# Designing a minibinder against a DUF3888 protein

The target is a DUF3888 domain-containing protein from Planococcaceae.

Target sequence: MRKIIFIFCMLLLPTDAHGILPKGTKENLLEDATKTNATERITRELLIEEAFLRSMSGEISNSIKDYYGEIWLYFLPRITKVTKNEAEDNFDVTVQVVTYQRAIMPPYGLETVTFRIPGYKVLNFQHKEIKEGDLPEDEFNLDVK

Starting binder: QRRRRRRRLIERLEELEEELIELQEAEEAARRRGGGGAAVRALRRKFRRAYNRLIDFKDSLLQ

Modelled complex:
């Protein structure tokens, strides 16, 4: 399944899972409602992440260009960390992307960028080369067999 | 038929990617001219829309 999101759903079970009561019909109904609410919350959080990352495409792209000195494209953006800075009333958001030059073909870069929000100042940029075996090829292969 | 479909998909991907490259080049050029923030912001909005089209296209290929 292409959706990496499914893996996160399994790993990020909400705290409400402790409220599930697997006993009796009444308790089963409560469990079903709890499970439904948890699923809706996870879905909403994933959509919010996607919407946020799409809104930042210019800032992400500019940070990558500043690193490489030339235009590189990216895909598979994800938020890996969010920190609220209480004293400054702002947020530090860390984004990770896979970069490429054209047609989603190697060489690939793995870029980890921390932005301060509001303002989108780049606080940190880390680059790693992605070895060919480290990417799931079926997610990036456009060959239709 | 399968090779023809793949070729068309790659061509479309490259068209969407070229649009993003052109918009980023235009934004850089606007910054160098000392243009007002409005021109730069408009180009960034266009980039965001073009990026969304590329992502939607890539998602459609995962069927």
């Amino acid at each position: 399944m292409r959706k990496i999101i499914f893996i996160f759903c399994m790993l990020l079970l909400p705290t409400d899972a402790h409220g599930i009561l697997p006993k009796g019909t009444k308790e089963n109904l409560l469990e079903d409602a709890t499970k439904t609410n948890a699923t809706e919350r996870i879905t909403r959080e994933l959509l919010i992440e996607e919407a946020f990352l799409r809104s930042m495409s210019g800032e992400i792209s500019n940070s990558i260009k500043d690193y490489y000195g030339e235009i590189w494209l990216y895909f598979l953006p994800r938020i890996t960390k969010v920190t609220k800075n209480e004293a400054e009333d702002n947020f530090d958001v860390t984004v990770q992307v896979v970069t490429y030059q054209r047609a989603i073909m190697p060489p690939y870069g793995l870029e980890t960028v921390t932005f301060r929000i509001p303002g989108y100042k780049v606080l940190n940029f880390q680059h790693k080369e992605i070895k060919e075996g480290d990417l799931p090829e079926d997610e990036f292969n456009l060959d239709v067999k | 038929q399968r090779r023809r479909r793949r070729r068309r998909l790659i061509e479309r991907l490259e068209e969407l990617e070229e649009e993003l490259i052109e918009l980023q080049e235009a934004e850089e050029a606007a910054r160098r001219r000392g243009g007002g923030g409005a021109a730069v912001r408009a180009l960034r909005r266009k980039f965001r829309r073009a990026y969304n089209r590329l992502i939607d296209f890539k998602d459609s290929l995962l069927q």

All structures and outcomes here are model predictions, untested by experiment.

## Along the two binder helices

What does Glu14→Leu do in the binder's first helix?

Prediction: The variant is a better predicted binder than the start and becomes the incumbent, the design to beat. Glutamate only grazes target Arg102 and Ala103, whereas leucine rests against Ala103, probably a better match for that nonpolar side chain. Binder Glu18 also gains a salt bridge to target Arg102.

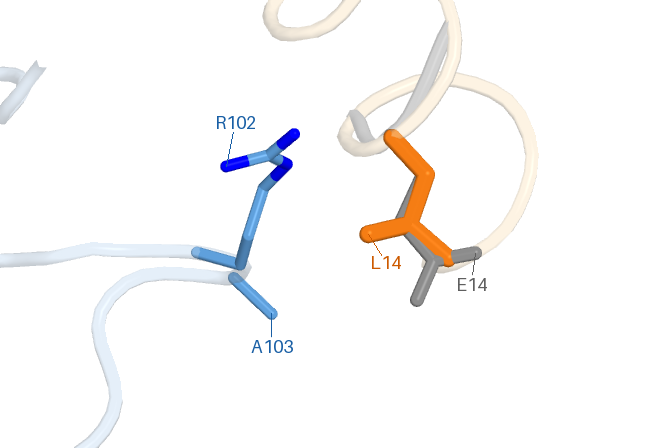
Glu14→Leu, with the old side chain gray, the new one orange, and target Arg102 and Ala103 blue. Each close-up shows one of several predicted models, with close polar atoms joined by dashes; only those that persist from model to model count as bonds in the text.

How does Asp56→Pro fare in the second helix?

Prediction: It is computed to be unfavorable and is dropped. Aspartate forms a salt bridge with target Arg54, while the proline variant cannot be placed reliably. Proline removes the charge and may also distort the helix.

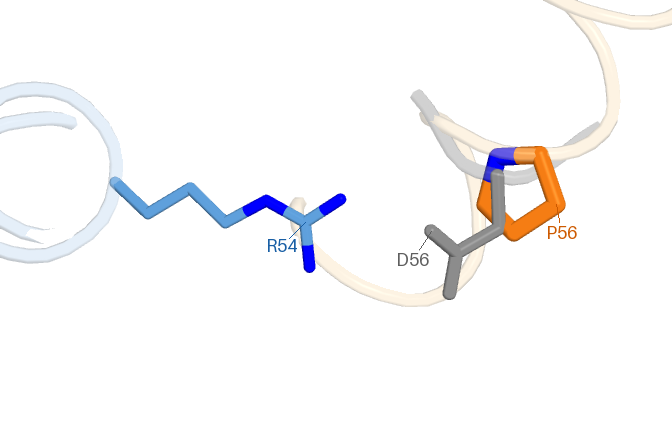
Asp56→Pro beside target Arg54.

What about shortening a first-helix side chain with Glu28→Asp?

Prediction: The effect is neutral, so Glu28 stays. Either acid pairs with target Lys65, suggesting that charge matters more than reach here. Contacts elsewhere are both gained and lost.

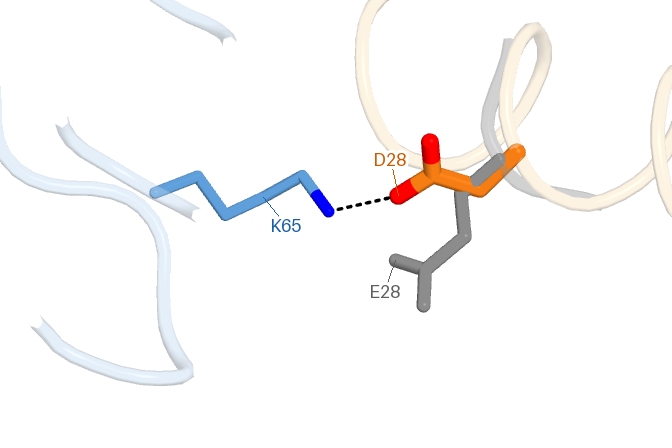
Glu28→Asp beside target Lys65.

What happens with Lys58→Ile in the second helix?

Prediction: This mutation is computed to be favorable and is kept. Lysine lies against target Ile104, and isoleucine adds Phe75 to that contact. A branched hydrocarbon plausibly suits these hydrophobic neighbors better than a charged chain.

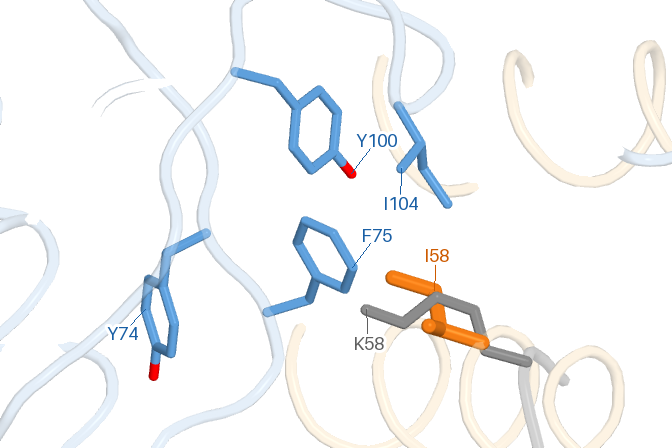
Lys58→Ile among target Tyr74, Phe75, Tyr100 and Ile104.

How does the first helix respond to Glu17→Pro?

Prediction: The result is a far poorer predicted binder, and the incumbent stands. Glu17 nestles against target Leu73, Tyr100 and Arg102, hydrogen bonding to Tyr100 and the Ala103 backbone. With proline, which cannot reproduce that network and may bend the helix, no dependable complex emerges.

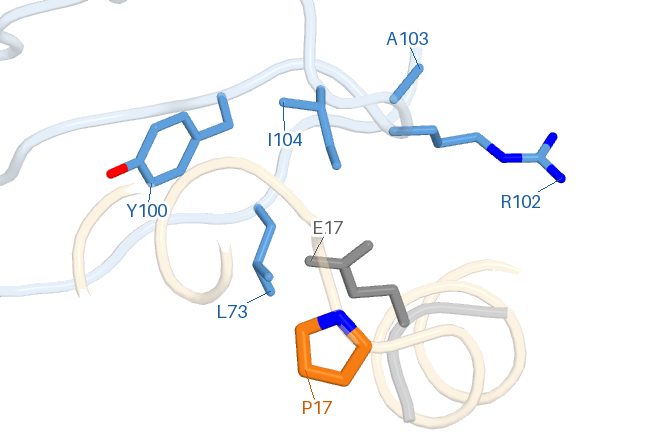
Glu17→Pro among target Leu73, Tyr100, Arg102 and Ala103.

Does Arg6→Leu, near the binder's N-terminus, make a difference?

Prediction: It is computed to be roughly neutral and is left out. Arginine touches target Leu142 and Asp143, while leucine finds no lasting partner, so these contacts seem to contribute little.

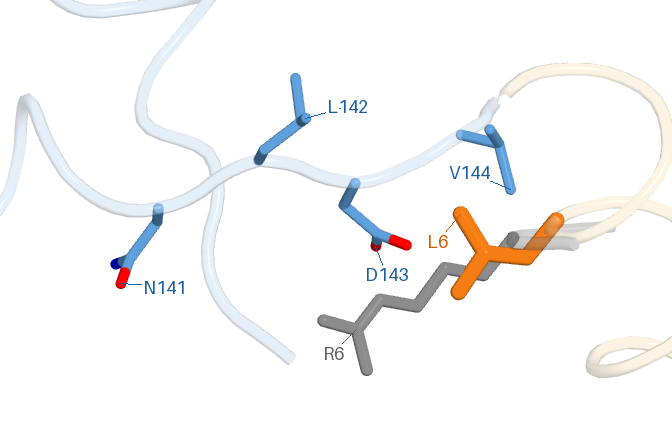
Arg6→Leu near target Leu142 and Asp143.

What comes of making the second helix more polar with Ile55→Gln?

Prediction: A better predicted binder results and becomes the incumbent. Isoleucine sits against target Arg54 and Phe75, whereas glutamine only brushes these, Leu76 and Pro77. Binder Gln24 regains a hydrogen bond to the target's Ser61 backbone, but binder Tyr51 loses one to the Tyr74 backbone. The contacts do not clearly explain the gain.

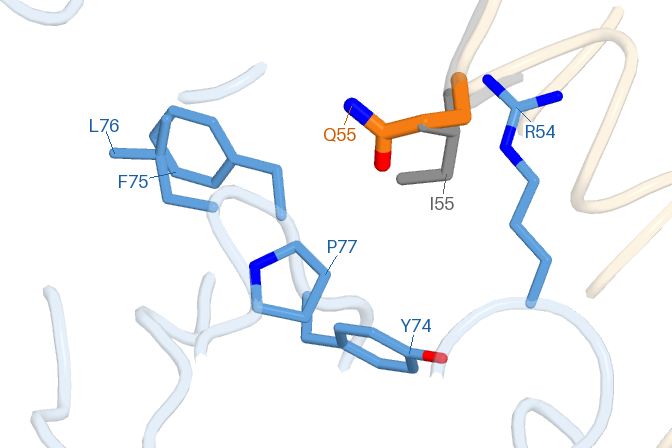
Ile55→Gln near target Arg54, Phe75, Leu76 and Pro77.

## Around target Tyr74, Tyr100 and Ala103

What does Glu17→Met do?

Prediction: It is computed to be strongly unfavorable, so Glu17 stays. The variant has no well-defined binding position. Methionine suits helices, which points to the lost hydrogen bonds with target Tyr100 and Ala103 as the likely cause.

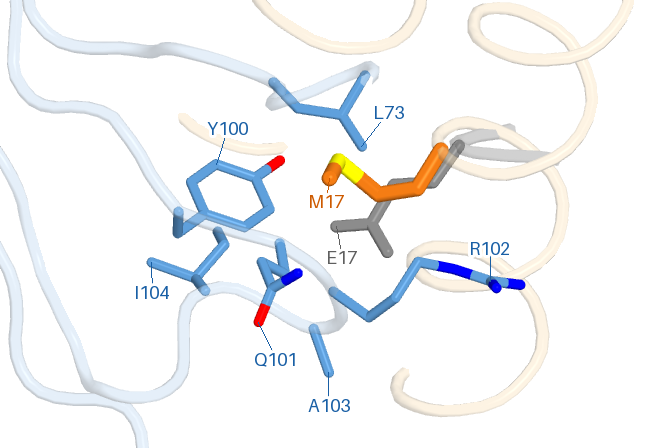
Glu17→Met, overlaid on the earlier design's pose, near target Tyr100, Arg102 and Ala103.

How does Tyr51→Phe fare in the second helix?

Prediction: The variant is a poorer predicted binder and is set aside. Both rings contact target Ser57 and Tyr74. The missing hydroxyl may matter, but the incumbent shows no steady hydrogen bond from it, so the cause is uncertain.

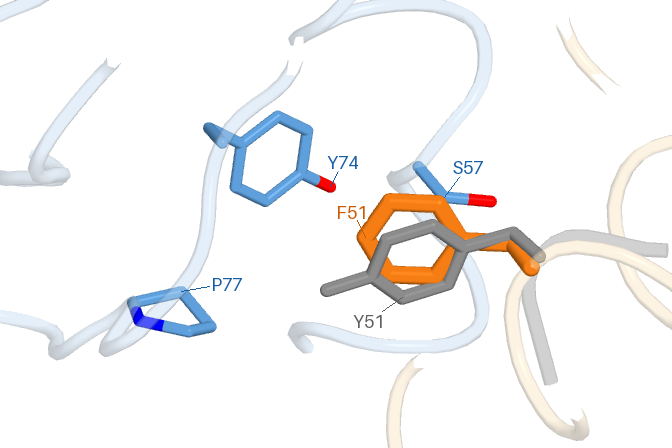
Tyr51→Phe beside target Ser57, Tyr74 and Pro77.

What about Tyr51→Leu?

Prediction: This is computed to be unfavorable, and tyrosine remains. Leucine still reaches target Ser57 and Tyr74, but binder Leu20 and Gln24 lose their packing against target Leu73 and Ile71, respectively. The smaller residue may shift how the helices sit.

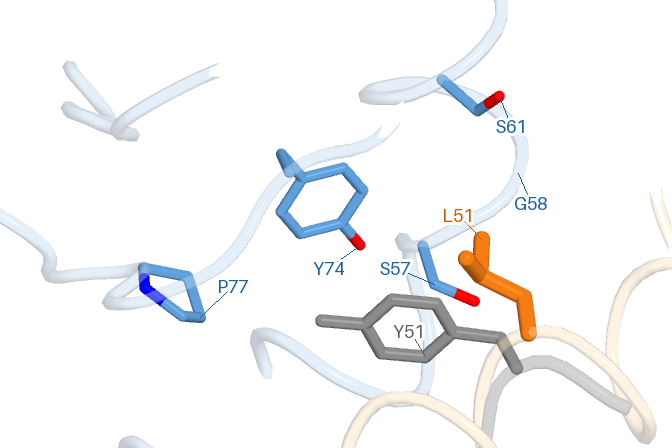
Tyr51→Leu beside target Ser57, Gly58, Ser61 and Tyr74.

What follows from Leu13→Phe in the first helix?

Prediction: This far poorer predicted binder is discarded. Both residues lie against target Ala103 and Ile104, and new contacts even appear elsewhere, leaving the drop unexplained. The larger, rigid ring may fit this loop awkwardly.

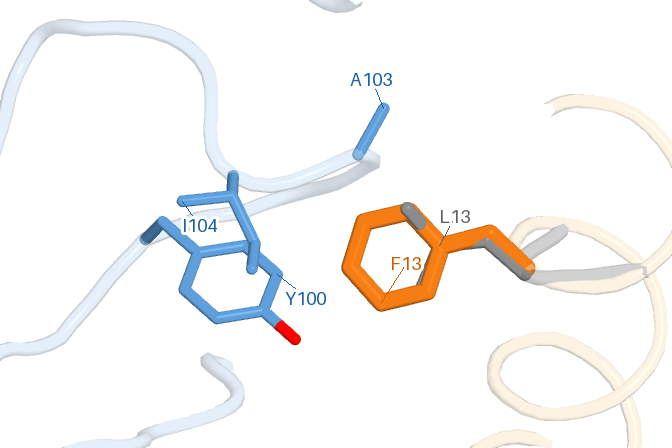
Leu13→Phe near target Tyr100, Ala103 and Ile104, with the old binder overlaid on the new pose.

How does Glu17→Leu compare with the incumbent?

Prediction: It is computed to be highly unfavorable and is not kept. No reliable binding arrangement is found. Leucine could in principle pack against target Leu73, but its side chain cannot hydrogen bond to Tyr100 or Ala103 as glutamate does.

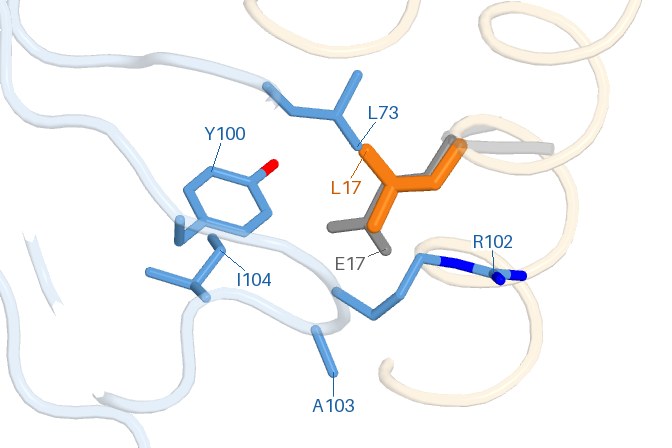
Glu17→Leu, overlaid on the earlier design's pose, near target Leu73, Tyr100 and Ala103.

What is the effect of Glu17→Ile?

Prediction: The variant is a much poorer predicted binder, so the incumbent holds. Its position on the target is unresolved. Branching the hydrocarbon differently apparently does nothing to replace glutamate's polar contacts.

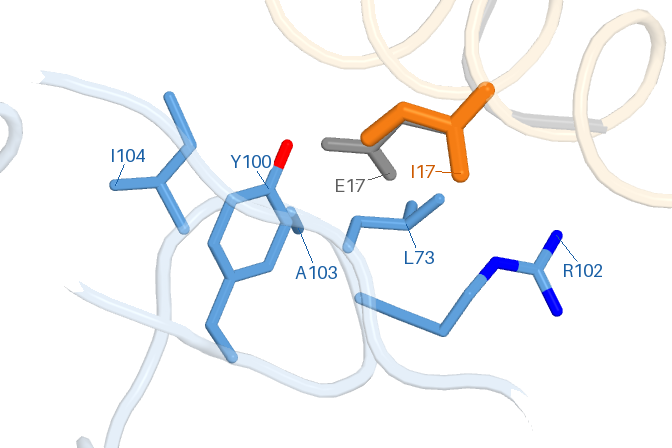
Glu17→Ile, overlaid on the earlier design's pose, near target Leu73, Tyr100 and Ala103.

## The target helix around Arg54

Does lengthening a second-helix side chain with Asp59→Glu matter?

Prediction: The computed effect is neutral, and Asp59 stays. Both acids form a salt bridge with target Arg54 while sitting near the like-charged Glu50, so attraction and repulsion probably change little.

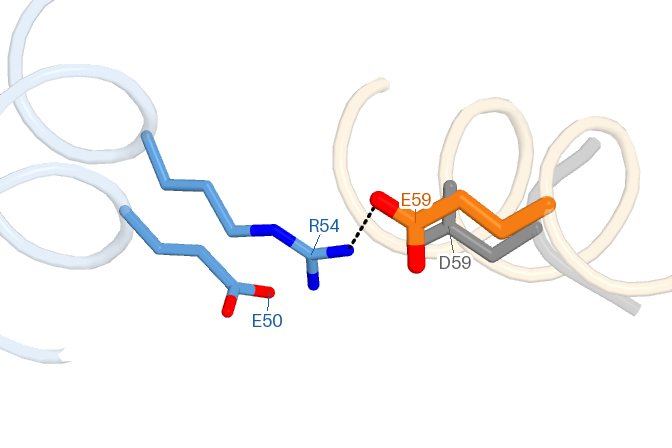
Asp59→Glu beside target Glu50 and Arg54.

What do Leu20→Ile and Asn52→Ser, one on each helix, do together?

Prediction: The pair is computed to be favorable, and both join the incumbent. Ile20 preserves leucine's contact with target Leu73. Where Asn52 simply leans on target Arg54, Ser52 hydrogen bonds to it through both side chain and backbone. Binder Tyr51 also recovers its bond to the target's Tyr74 backbone. These bonds may help, but neither mutation can be credited alone.

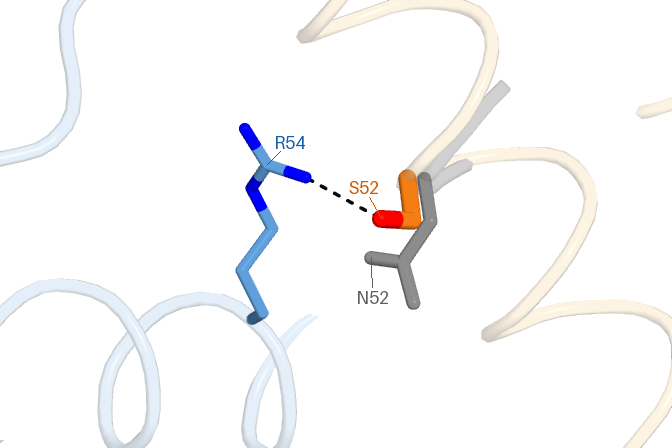
Asn52→Ser beside target Arg54.

How does the second helix take Phe47→His with Tyr51→Met?

Prediction: The variant is a comparable predicted binder, and neither mutation is kept. Histidine only skims target Ser57, Gly58 and Ser61, where phenylalanine packs. Methionine still touches target Ser57 and Tyr74 but loses Leu73 and the backbone hydrogen bond. Why these losses cost so little is unclear, but tyrosine appears replaceable in this combination.

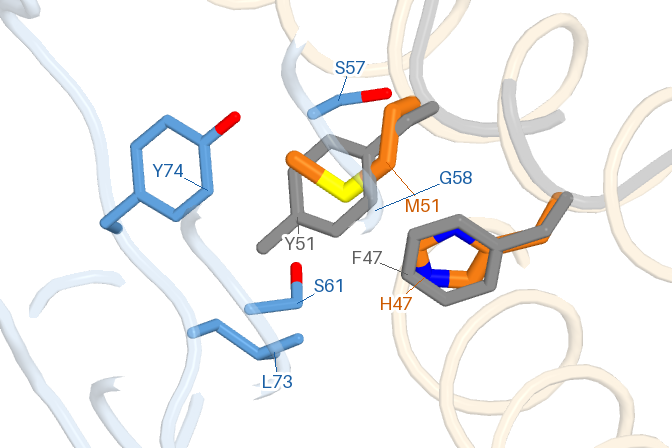
Phe47→His and Tyr51→Met near target Ser57, Gly58, Ser61, Leu73 and Tyr74.

## Target Ile71, Leu73 and the chain ends

What does reversing a first-helix charge with Glu25→Arg do?

Prediction: It is computed to be neutral, leaving Glu25 in place. Glutamate rests on target Ile71, while arginine hardly reaches it. With a nonpolar neighbor, the sign of the charge may matter little.

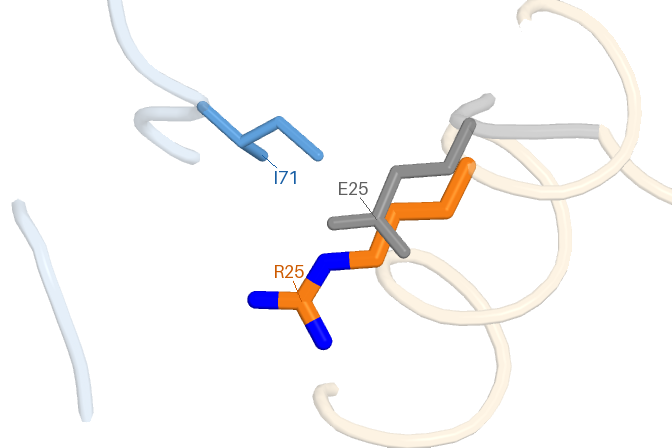
Glu25→Arg beside target Ile71.

What happens when Glu17→Asn accompanies Gln24→Met in the first helix?

Prediction: Together they give a far poorer predicted binder and are dropped. Met24 adds target Ser61 and Lys65 to glutamine's Ile71 contact. Asn17 keeps only target Leu73, losing the hydrogen bonds to Tyr100 and Ala103 and the incumbent's salt bridge to Arg102. That loss would fit the other position 17 results, though the two mutations are not separated.

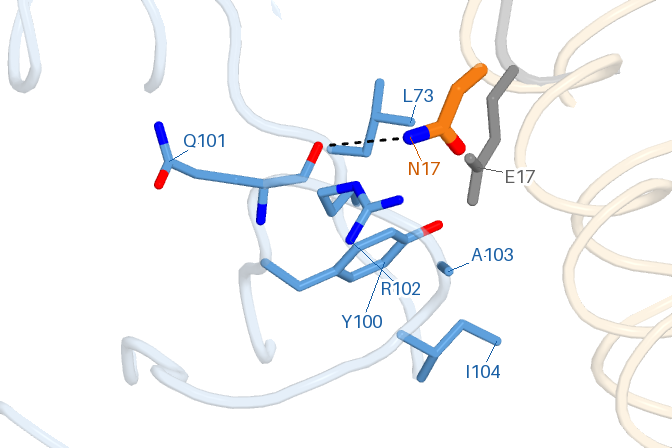
Glu17→Asn among target Leu73, Tyr100, Arg102 and Ala103.

How does Leu61→Glu fare near the binder's C-terminus?

Prediction: Computed binding is essentially unchanged, and Leu61 stays. Neither residue holds a persistent contact with the target, which probably explains the indifference.

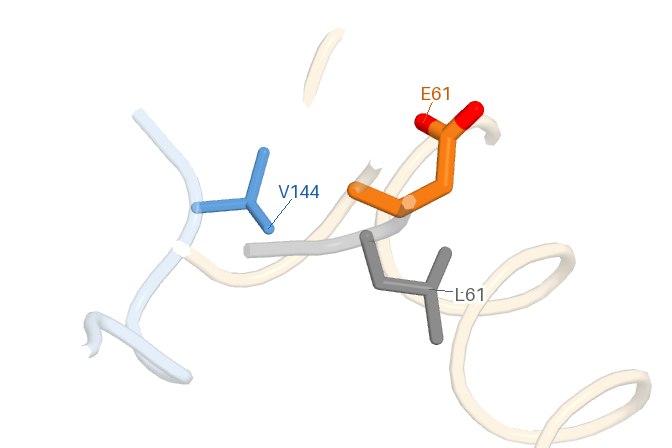
Leu61→Glu near target Val144.

## The whole interface

The best design carries Glu14→Leu, Leu20→Ile, Asn52→Ser, Ile55→Gln and Lys58→Ile. It is a far better predicted binder than the start, with a confidently modelled interface.

Final binder: QRRRRRRRLIERLLELEEEIIELQEAEEAARRRGGGGAAVRALRRKFRRAYSRLQDFIDSLLQ

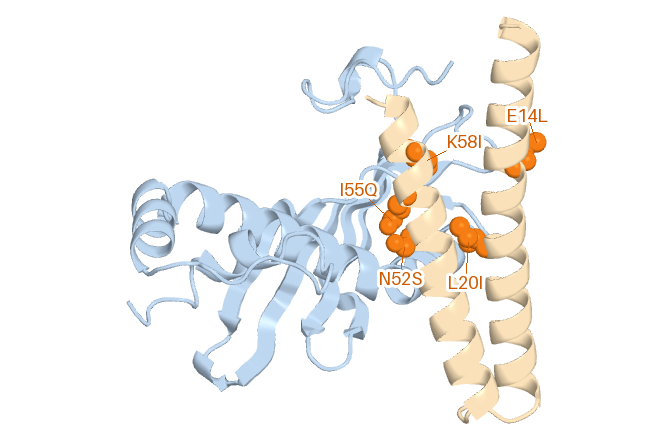
The final complex, with the target pale blue, the binder pale orange and the mutated side chains as orange spheres.

On the binder's first helix, the predictions most strongly favor glutamate at 17, whose carboxylate engages target Tyr100, Arg102 and the Ala103 backbone. Around it they favor aliphatic side chains: leucines at 13 and 14 by the target's Ala103 loop, and Ile20 and Ile21 against target Leu73. Either acid at 28 can pair with target Lys65.

On the second helix, they favor hydrophobic Ile58 against target Phe75 and Ile104, and Tyr51 against target Ser57 and Tyr74, although Met51 with His47 does about as well. Target Arg54 is best met by polar and acidic residues: in the final model, binder Ser52 and Gln55 hydrogen bond to it, while Asp56 and Asp59 form salt bridges.

The predictions tolerate the swaps tried at binder positions 6, 25 and 61. They argue against replacing Glu17, and against phenylalanine at 13, phenylalanine or leucine at 51, and proline at 56.